User: I want to learn what makes a binder better against the SixA phosphohistidine phosphatase homolog from Bacteria. What are the two sequences?

Advisor: The target comes first, then the 92-residue minibinder that serves as the first working design.
Target: MNIFIMRHGEAEVMANSDKARHLTVYGSKQAFLQGQWLKQHLSTLVINSLDRILVSPYVRAQETFHQVNQAFDLELENKFEIWEGITPYGHAHSVIDYLEVLKDEGVKSVLIVSHLPLVGEIVAELYGKRNPISFYPATIAQLLWDGNKSEILMHQASPVIYLK
Starting binder: LRDRARAVIADLQRAFQRLGLDPALQRRLLKFVRRQLDGATDEEQFRFQLRSAFQAASRVVDRHAGAPGRQELQDLFRGYLRDADAFARRRQ

A model of the two together, with the target as the first chain:
């Protein structure tokens, strides 16, 4: 199974609640560019599509997914699900347990749109060692997982964007 | 928390049997939910794990048994959420 782990884009510092914090304009552009990169990157793989997308219910994560989906010409709309297990209060072992269910259903590729510190904790749990990846906003890590062992294939940070 | 987790698992097992889910799928889902609930160490964590586990399980059931199956799990979850809320209030 190819597992893509994405941190949400840059978010506004202030909001009525943490759950309601929106992406900044910069964060939205990060997510869109990373969506374009992911679409192109998938085209180079044997498994060249996403089967499932797990998205945190937090506004910034949903907005991140929306931008990724725009980069995919809305093709991901029927493949995503909102899951509280990947909010900042989530647990890496619970995420791996659900990935086992998805693997048994025949899912070959998953995108997870989540938060620090959980994105790093999921990597560490799958990798079996300390997480070596710095998850800047909109960073995507790719892991290849056979159900027991995983390897980190790569990660992609958002390029620097200059706003006018 | 262990007695409540066992009650949840027993009810889910009966619901999965009523829905006619494939036996292998039933075993996978029961294992998943049990591991989520057994991991909880306090009421707040139990409520979170219950919500997240049922949300995921309902998605799986919807894929295999459709909307009636999803609705049955949602109804079961709402019952346990009310019980969890009442128990949490009494601890204060």
């Amino acid at each position: 199974m190819n597992i893509f782990i994405m941190r949400h884009g840059e978010a506004e510092v202030m909001a009525n609640s943490d759950k309601a914090r929106h992406l900044t304009v910069y964060g939205s552009k990060q997510a869109f560019l990373q969506g374009q990169w992911l679409k192109q990157h998938l085209s180079t793989l044997v498994i060249n599509s996403l089967d499932r997308i797990l998205v945190s219910p937090y506004v910034r994560a949903q907005e991140t997914f929306h931008q990724v989906n725009q980069a995919f010409d809305l093709e991901l709309e029927n493949k995503f699900e909102i899951w509280e297990g990947i909010t900042p209060y989530g647990h890496a072992h619970s995420v791996i347990d659900y990935l086992e269910v998805l693997k048994d259903e025949g899912v070959k590729s998953v995108l997870i749109v989540s938060h620090l510190p959980l994105v790093g904790e999921i990597v560490a749990e799958l990798y079996g060692k300390r997480n070596p990846i710095s998850f800047y906003p909109a960073t995507i890590a790719q892991l290849l997982w056979d159900g027991n062992k995983s390897e980190i294939l790569m990660h992609q940070a958002s390029p620097v964007i200059y706003l006018k | 928390l262990r007695d409540r987790a066992r009650a949840v698992i027993a009810d889910l097992q009966r619901a999965f049997q009523r829905l006619g889910l494939d036996p292998a799928l039933q075993r996978r889902l029961l294992k998943f939910v049990r591991r989520q609930l057994d991991g909880a160490t306090d009421e707040e964590q139990f409520r979170f794990q219950l919500r997240s586990a049922f949300q995921a399980a309902s998605r799986v059931v919807d894929r295999h048994a459709g909307a009636p199956g999803r609705q049955e799990l949602q109804d079961l979850f709402r019952g346990y959420l009310r019980d969890a809320d009442a128990f949490a209030r009494r601890r204060q």
All structures and outcomes here are computer estimates from predicted interfaces; nothing has been measured.

User: Where does the binder sit?

Advisor: Its helices 2 and 3 lie on a target surface rich in acids: E81, E84, D97, E100, D104 and E105. Among them are the aromatics W83 and Y98, and one basic residue, R52. In the starting model, binder arginines R28, R35, R51 and R63 pair with the acids, F32 and F48 supply aromatic contact, and Q55 hydrogen-bonds to the target's backbone.

User: Take A56 on helix 3, which rests against target W83 and Y98. Does A56->E impair binding to the target?

Advisor: Yes, binding is predicted to be badly impaired, so the working design stays as it is. The small alanine touches both aromatics. With glutamate the model finds no reliable placement, so there are no new contacts to read. A likely reason is that a larger, charged side chain suits this aromatic spot poorly.

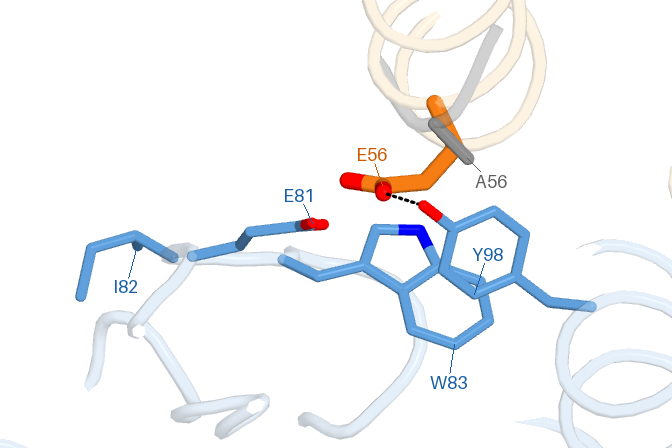
Binder A56->E, with the old side chain in gray, the new one in orange and target residues E81, I82, W83 and Y98 in blue. Throughout, dashed lines are the polar contacts of just the one model drawn; the text counts only contacts that most of the models share.

User: On helix 2, is R28->M + F32->T an upgrade or a downgrade for binding?

Advisor: A downgrade, and a large one by prediction; the swaps are dropped. R28 forms a salt bridge with target D104, while F32 lies against D97, Y98 and V101. Methionine cannot make that salt bridge, and threonine is smaller and not aromatic. The variant has no dependable pose, and the design can't say which swap costs more.

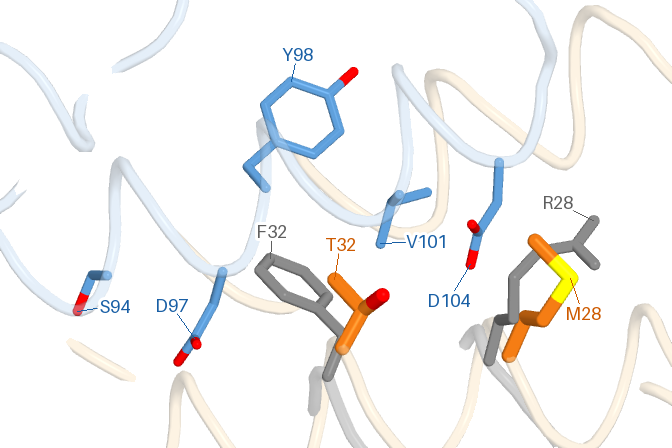
Binder R28->M and F32->T laid onto the earlier pose, near target S94, D97, Y98, V101 and D104.

User: What if F32 stays aromatic? Will F32->Y + Q45->N let the binder engage the target more strongly?

Advisor: No, less strongly, according to the prediction, and the working design is kept. Y32 still touches D97, Y98 and V101, and residue 45 on helix 3 stays at the edge of H91 either way. Nearby Q49 even gains a hydrogen bond to H91. The listed contacts therefore don't explain the loss. One possibility is that tyrosine's added hydroxyl is unwelcome in a spot that phenylalanine fills.

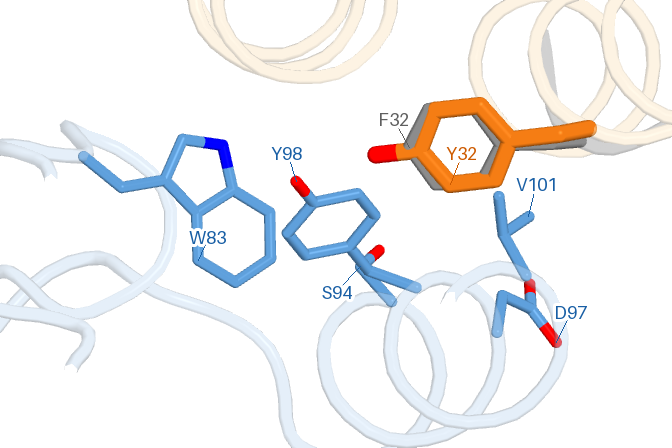
Binder F32->Y beside target W83, S94, D97, Y98 and V101.

User: Now Q55 on helix 3, whose side chain hydrogen-bonds to the backbone of target I82 and E84 and packs against W83. Label Q55->H as gain, loss or neutral.

Advisor: Loss, and a large one in the model; Q55 stays. H55 hydrogen-bonds to E84 and packs there, but the backbone hydrogen bonds and the W83 contact are gone. The neighboring R51 also loses its salt bridge with E84. The inference is that histidine, with its different shape, can't replace glutamine's set of contacts.

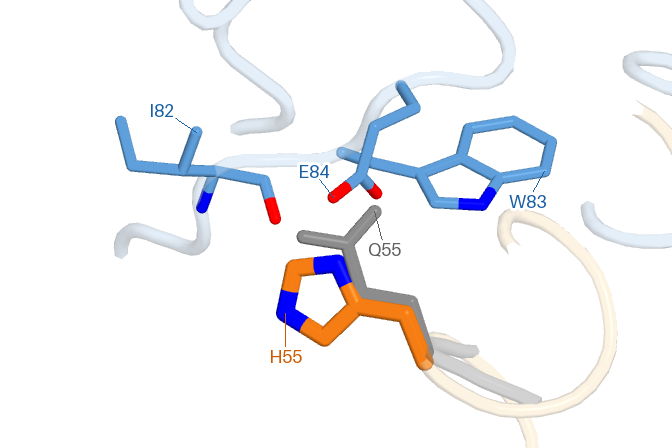
Binder Q55->H beside target I82, W83 and E84.

User: Does Q55->P impair binding?

Advisor: Yes, the prediction is severe impairment, and the swap is not kept. P55 has no lasting contact with the target. Elsewhere the interface shifts: R28 reaches E100, L29 reaches V101 and K31 pairs with E100, while F32 loses V101, Q36 loses its hydrogen bond to D97 and F48 loses G90. The simplest reading is that proline's side chain can't form the hydrogen bonds glutamine made.

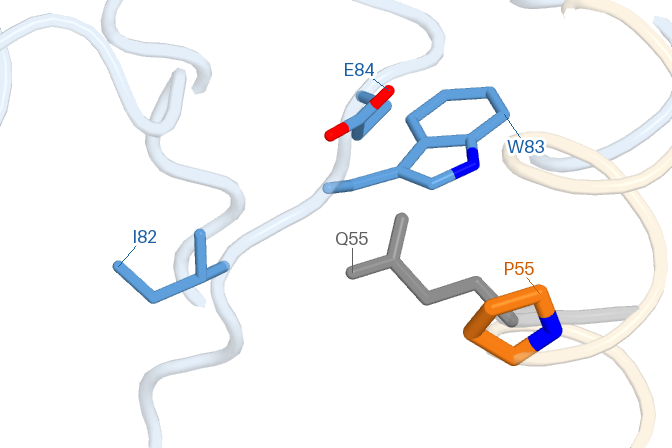
Binder Q55->P beside target I82, W83 and E84.

User: Next, four swaps along helix 3. Is Q45->E + Q49->H + A56->M + V60->R an upgrade or a downgrade?

Advisor: A downgrade, again predicted to be large, so none is carried forward. Q45 and Q49 only graze the target, near H91 and S94. A56 meets W83 and Y98, and V60 lies against E105. An arginine at 60 might be expected to suit that acid, yet the combined variant has no trustworthy pose. The swaps can't be judged separately.

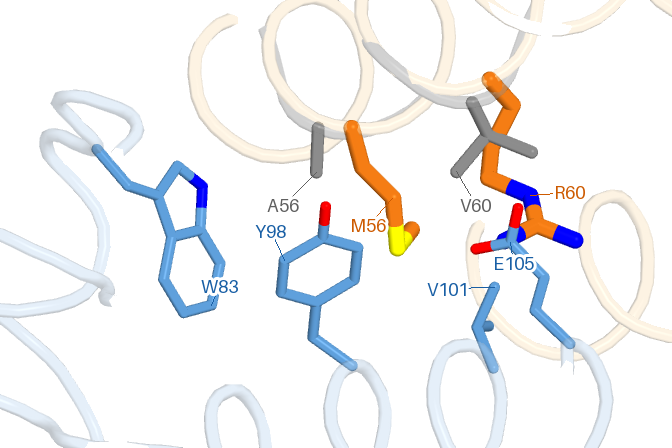
Binder A56->M and V60->R laid onto the earlier pose, near target W83, Y98, V101 and E105.

User: Will Q45->E + F48->R + Q49->E + R63->Y let the binder engage more strongly?

Advisor: No, far less strongly in the prediction, and the working design is unchanged. F48 packs against E84, Y89 and G90, and R63 makes salt bridges with E81 and E105 despite sitting close to the like-charged R52. The variant gives up that aromatic ring and those charge pairs, which may contribute to the loss. With no reliable pose, the blame can't be divided.

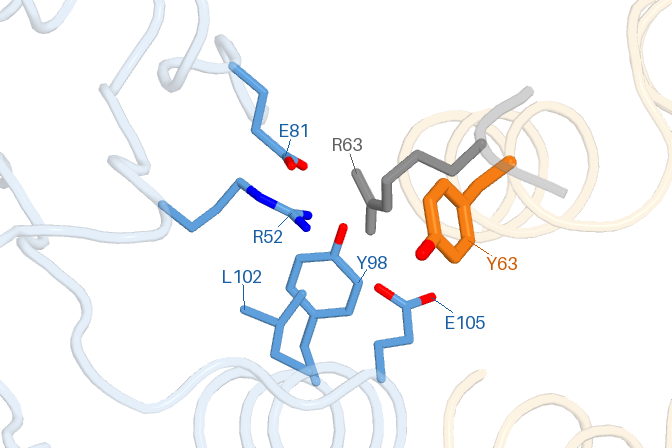
Binder R63->Y beside target R52, E81, Y98, L102 and E105.

User: Label R35->Y + Q45->R + R59->L + R63->K as gain, loss or neutral.

Advisor: Loss, predicted to be large; all four are set aside. On helix 2, Y35 loses the salt bridges R35 made with D97 and E100. On helix 3, R45 gains contact with H91, L59 still packs on E81, and K63 keeps its salt bridge with E81 but not the one with E105. R28 picks up E105 and V60 picks up Y98, without rescuing the design. Fewer charge pairs with the target's acids are a plausible cause.

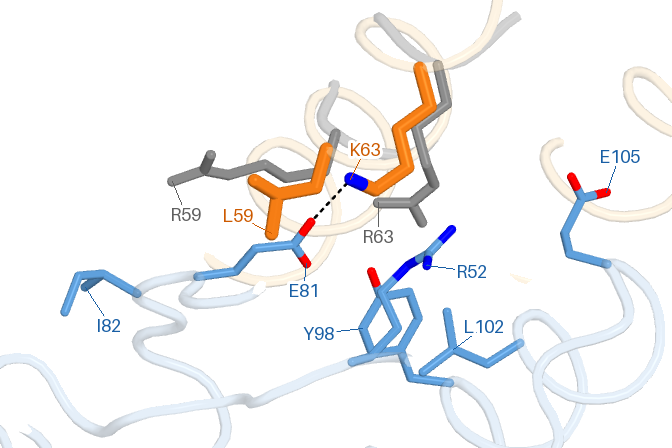
Binder R59->L and R63->K beside target R52, E81, I82, Y98, L102 and E105.

User: G39, on helix 2, has no steady contact with the target. Does G39->Y + A56->P impair binding?

Advisor: No, it is predicted to improve binding, and this becomes the working design. Y39 now packs on H91, and P56 keeps A56's contacts with W83 and Y98. R28 gains E100, L29 gains V101 and K31 pairs with D97. F32 loses V101, Q36 loses D97 and F48 loses G90, much as with Q55->P, so those losses alone don't doom a design. The added aromatic contact may help, but the two swaps aren't separated.

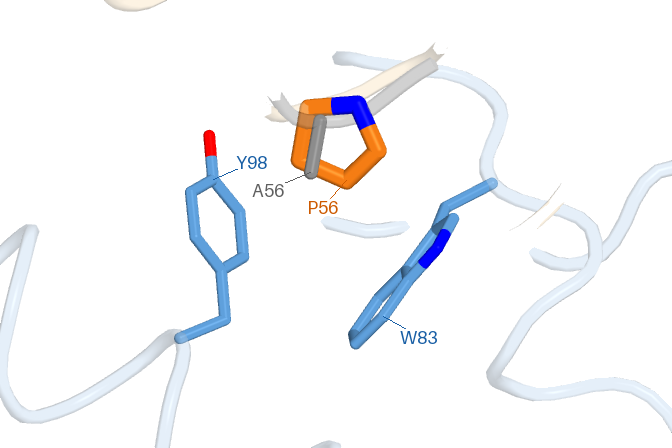
Binder A56->P beside target W83 and Y98.

User: From that new working design, is R35->K + R51->K an upgrade or a downgrade?

Advisor: A downgrade, by prediction, so both arginines stay. K35 keeps its salt bridge with D97 but loses contact with H93. K51 still packs on E84 without the salt bridge R51 made there. K31 also loses its pairing with E100, while V60 gains E105 and R63 gains R52. The weaker charge pairing at E84 is one likely contributor.

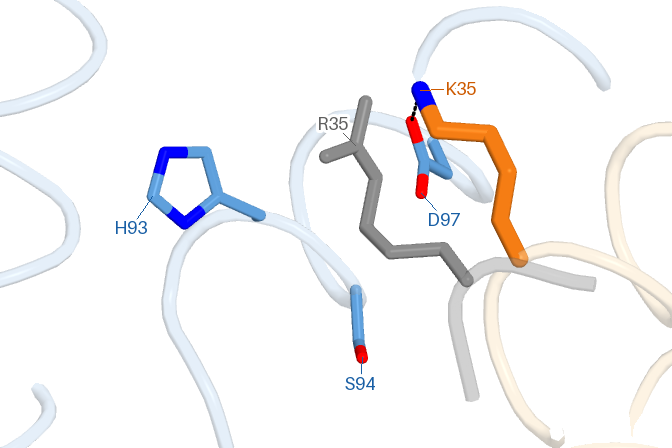
Binder R35->K beside target H93, S94 and D97.

User: Will F48->E + S52->G + Q55->A + R63->A let the binder engage more strongly?

Advisor: No, far less strongly, the model suggests, and none is kept. E48 and A55 have no steady contact, and A63 only brushes E105. G52 keeps its backbone hydrogen bond to W83 but loses the other hydrogen bonds S52 had. R59 partly steps in by pairing with E105, yet R51 loses its salt bridge with E84. Removing so many aromatic, polar and charged contacts together fits the loss, though no single swap can be blamed.

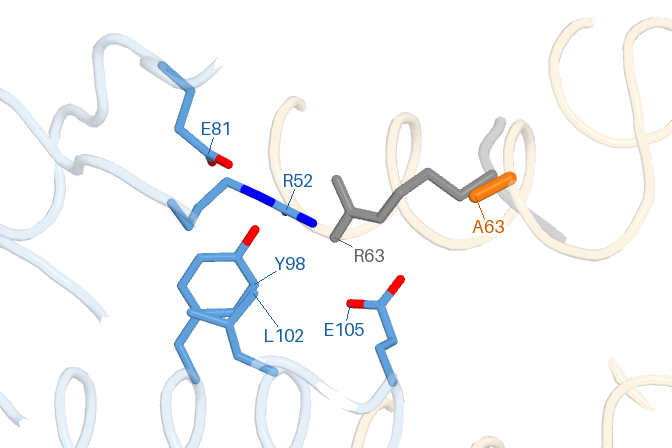
Binder R63->A beside target R52, E81, Y98, L102 and E105.

User: Label S52->V + R59->A + H64->N + F77->L as gain, loss or neutral.

Advisor: Gain, in the prediction, and all four are carried forward. V52 keeps the backbone hydrogen bond to W83 and now packs on W83 and G85. A59 gives up a salt bridge with E81, N64 keeps the hydrogen bond to E105, and residue 77 on helix 4 has no steady contact before or after. Q55 also gains a hydrogen bond to E84. Valine's nonpolar contact with W83 may help, but the group hides each swap's share.

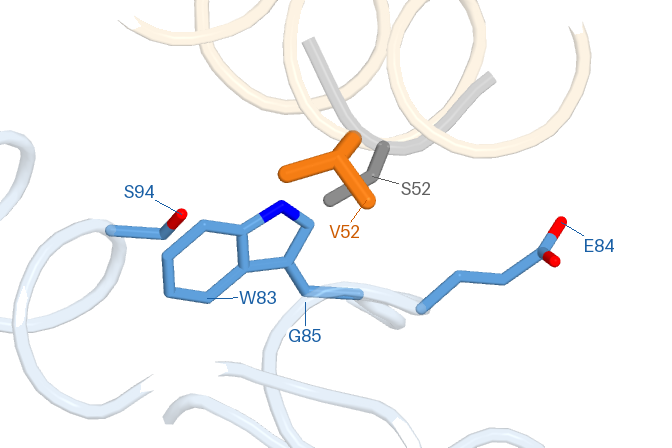
Binder S52->V beside target W83, E84, G85 and S94.

User: Back to position 28, on that latest working design. Does R28->S impair binding?

Advisor: No, binding is predicted to improve, and S28 joins the working design. The salt bridge with D104 is replaced by a hydrogen bond and packing against the same residue. This swap stands alone, so the gain belongs to it. The contacts don't show why the shorter, uncharged side chain does better, only that D104 can be met without a full charge.

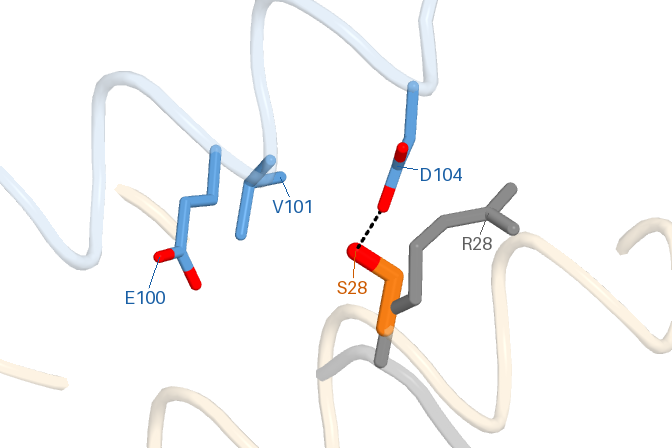
Binder R28->S beside target E100, V101 and D104.

User: Is R35->K, this time alone, an upgrade or a downgrade?

Advisor: Neither; it is predicted to be a sideways move, and R35 is kept. K35 still packs on D97 and pairs with it, but loses the salt bridge with E100. The positive charge near D97 seems to be what matters most. This also hints that R51->K did more of the harm in the earlier lysine pair, though the background differs.

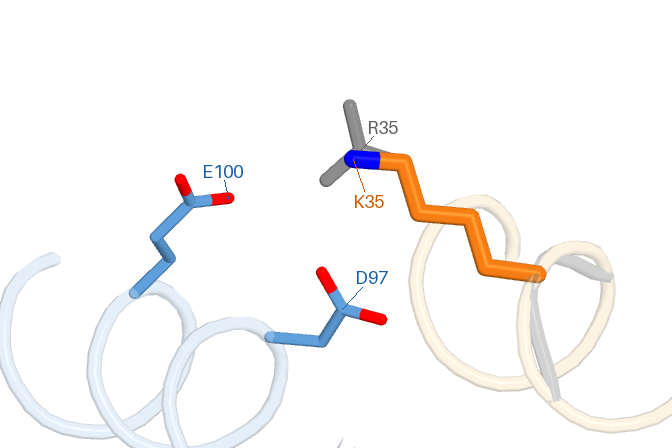
Binder R35->K beside target D97 and E100.

User: Will F32->W + Q36->N + P56->Y + N64->Y let the binder engage more strongly?

Advisor: No, far less strongly by prediction, and the working design stands. F32 lies against D97, Y98 and V101, Q36 hydrogen-bonds to S94 and D97, P56 meets W83 and Y98, and N64 hydrogen-bonds to E105. The variant has no dependable pose. Extra bulk at three of these positions may crowd the interface, but the swaps can't be told apart.

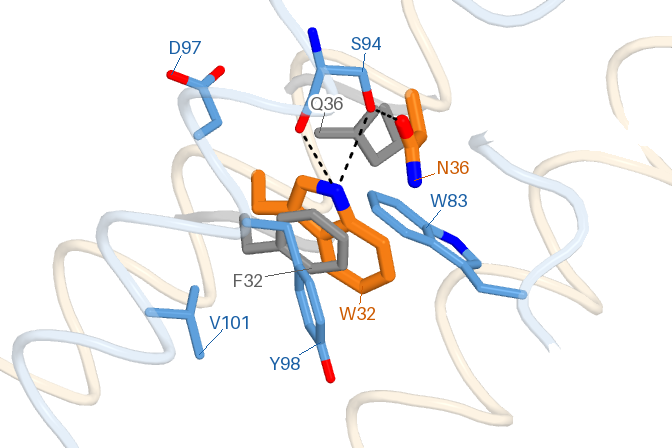
Binder F32->W and Q36->N beside target W83, S94, D97, Y98 and V101.

User: Which design comes out best overall?

Advisor: The one carrying R28->S, G39->Y, S52->V, A56->P, R59->A, H64->N and F77->L. It is predicted to be far better than the starting binder, with a confidently modelled interface.
Best design: LRDRARAVIADLQRAFQRLGLDPALQRSLLKFVRRQLDYATDEEQFRFQLRVAFQPASAVVDRNAGAPGRQELQDLLRGYLRDADAFARRRQ

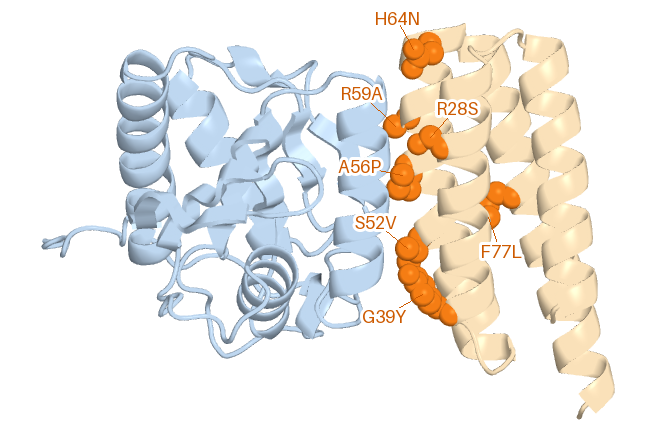
The whole complex, with the target in pale blue, the binder in pale orange and the side chains that differ from the start as orange spheres.

User: So what does this target want from a binder?

Advisor: The predictions favor matching its acids without putting charge everywhere. R35 answers D97 and E100, and lysine does about as well there. R51 pairs with E84, and R63 with E81 and E105; swaps at these two appear only in losing groups, so keeping arginine is the cautious choice. At 28, serine beats arginine opposite D104.

Keep phenylalanine at 32, against D97, Y98 and V101; every design that changes it loses, though always alongside other swaps. Keep an aromatic at 48, near E84 and Y89, with the same caution. Q55 has the clearest case: histidine and proline each fail alone, so a side chain that hydrogen-bonds to the target's backbone and also touches W83 looks valuable.

Near W83 and Y98, position 56 favors something compact: alanine and proline fit, while glutamate alone is predicted to be very harmful. Valine at 52 and tyrosine at 39 add contact in winning groups, so their own shares remain unproven. Avoid acids facing the target's acids, bulk at 56, and trading away Q55.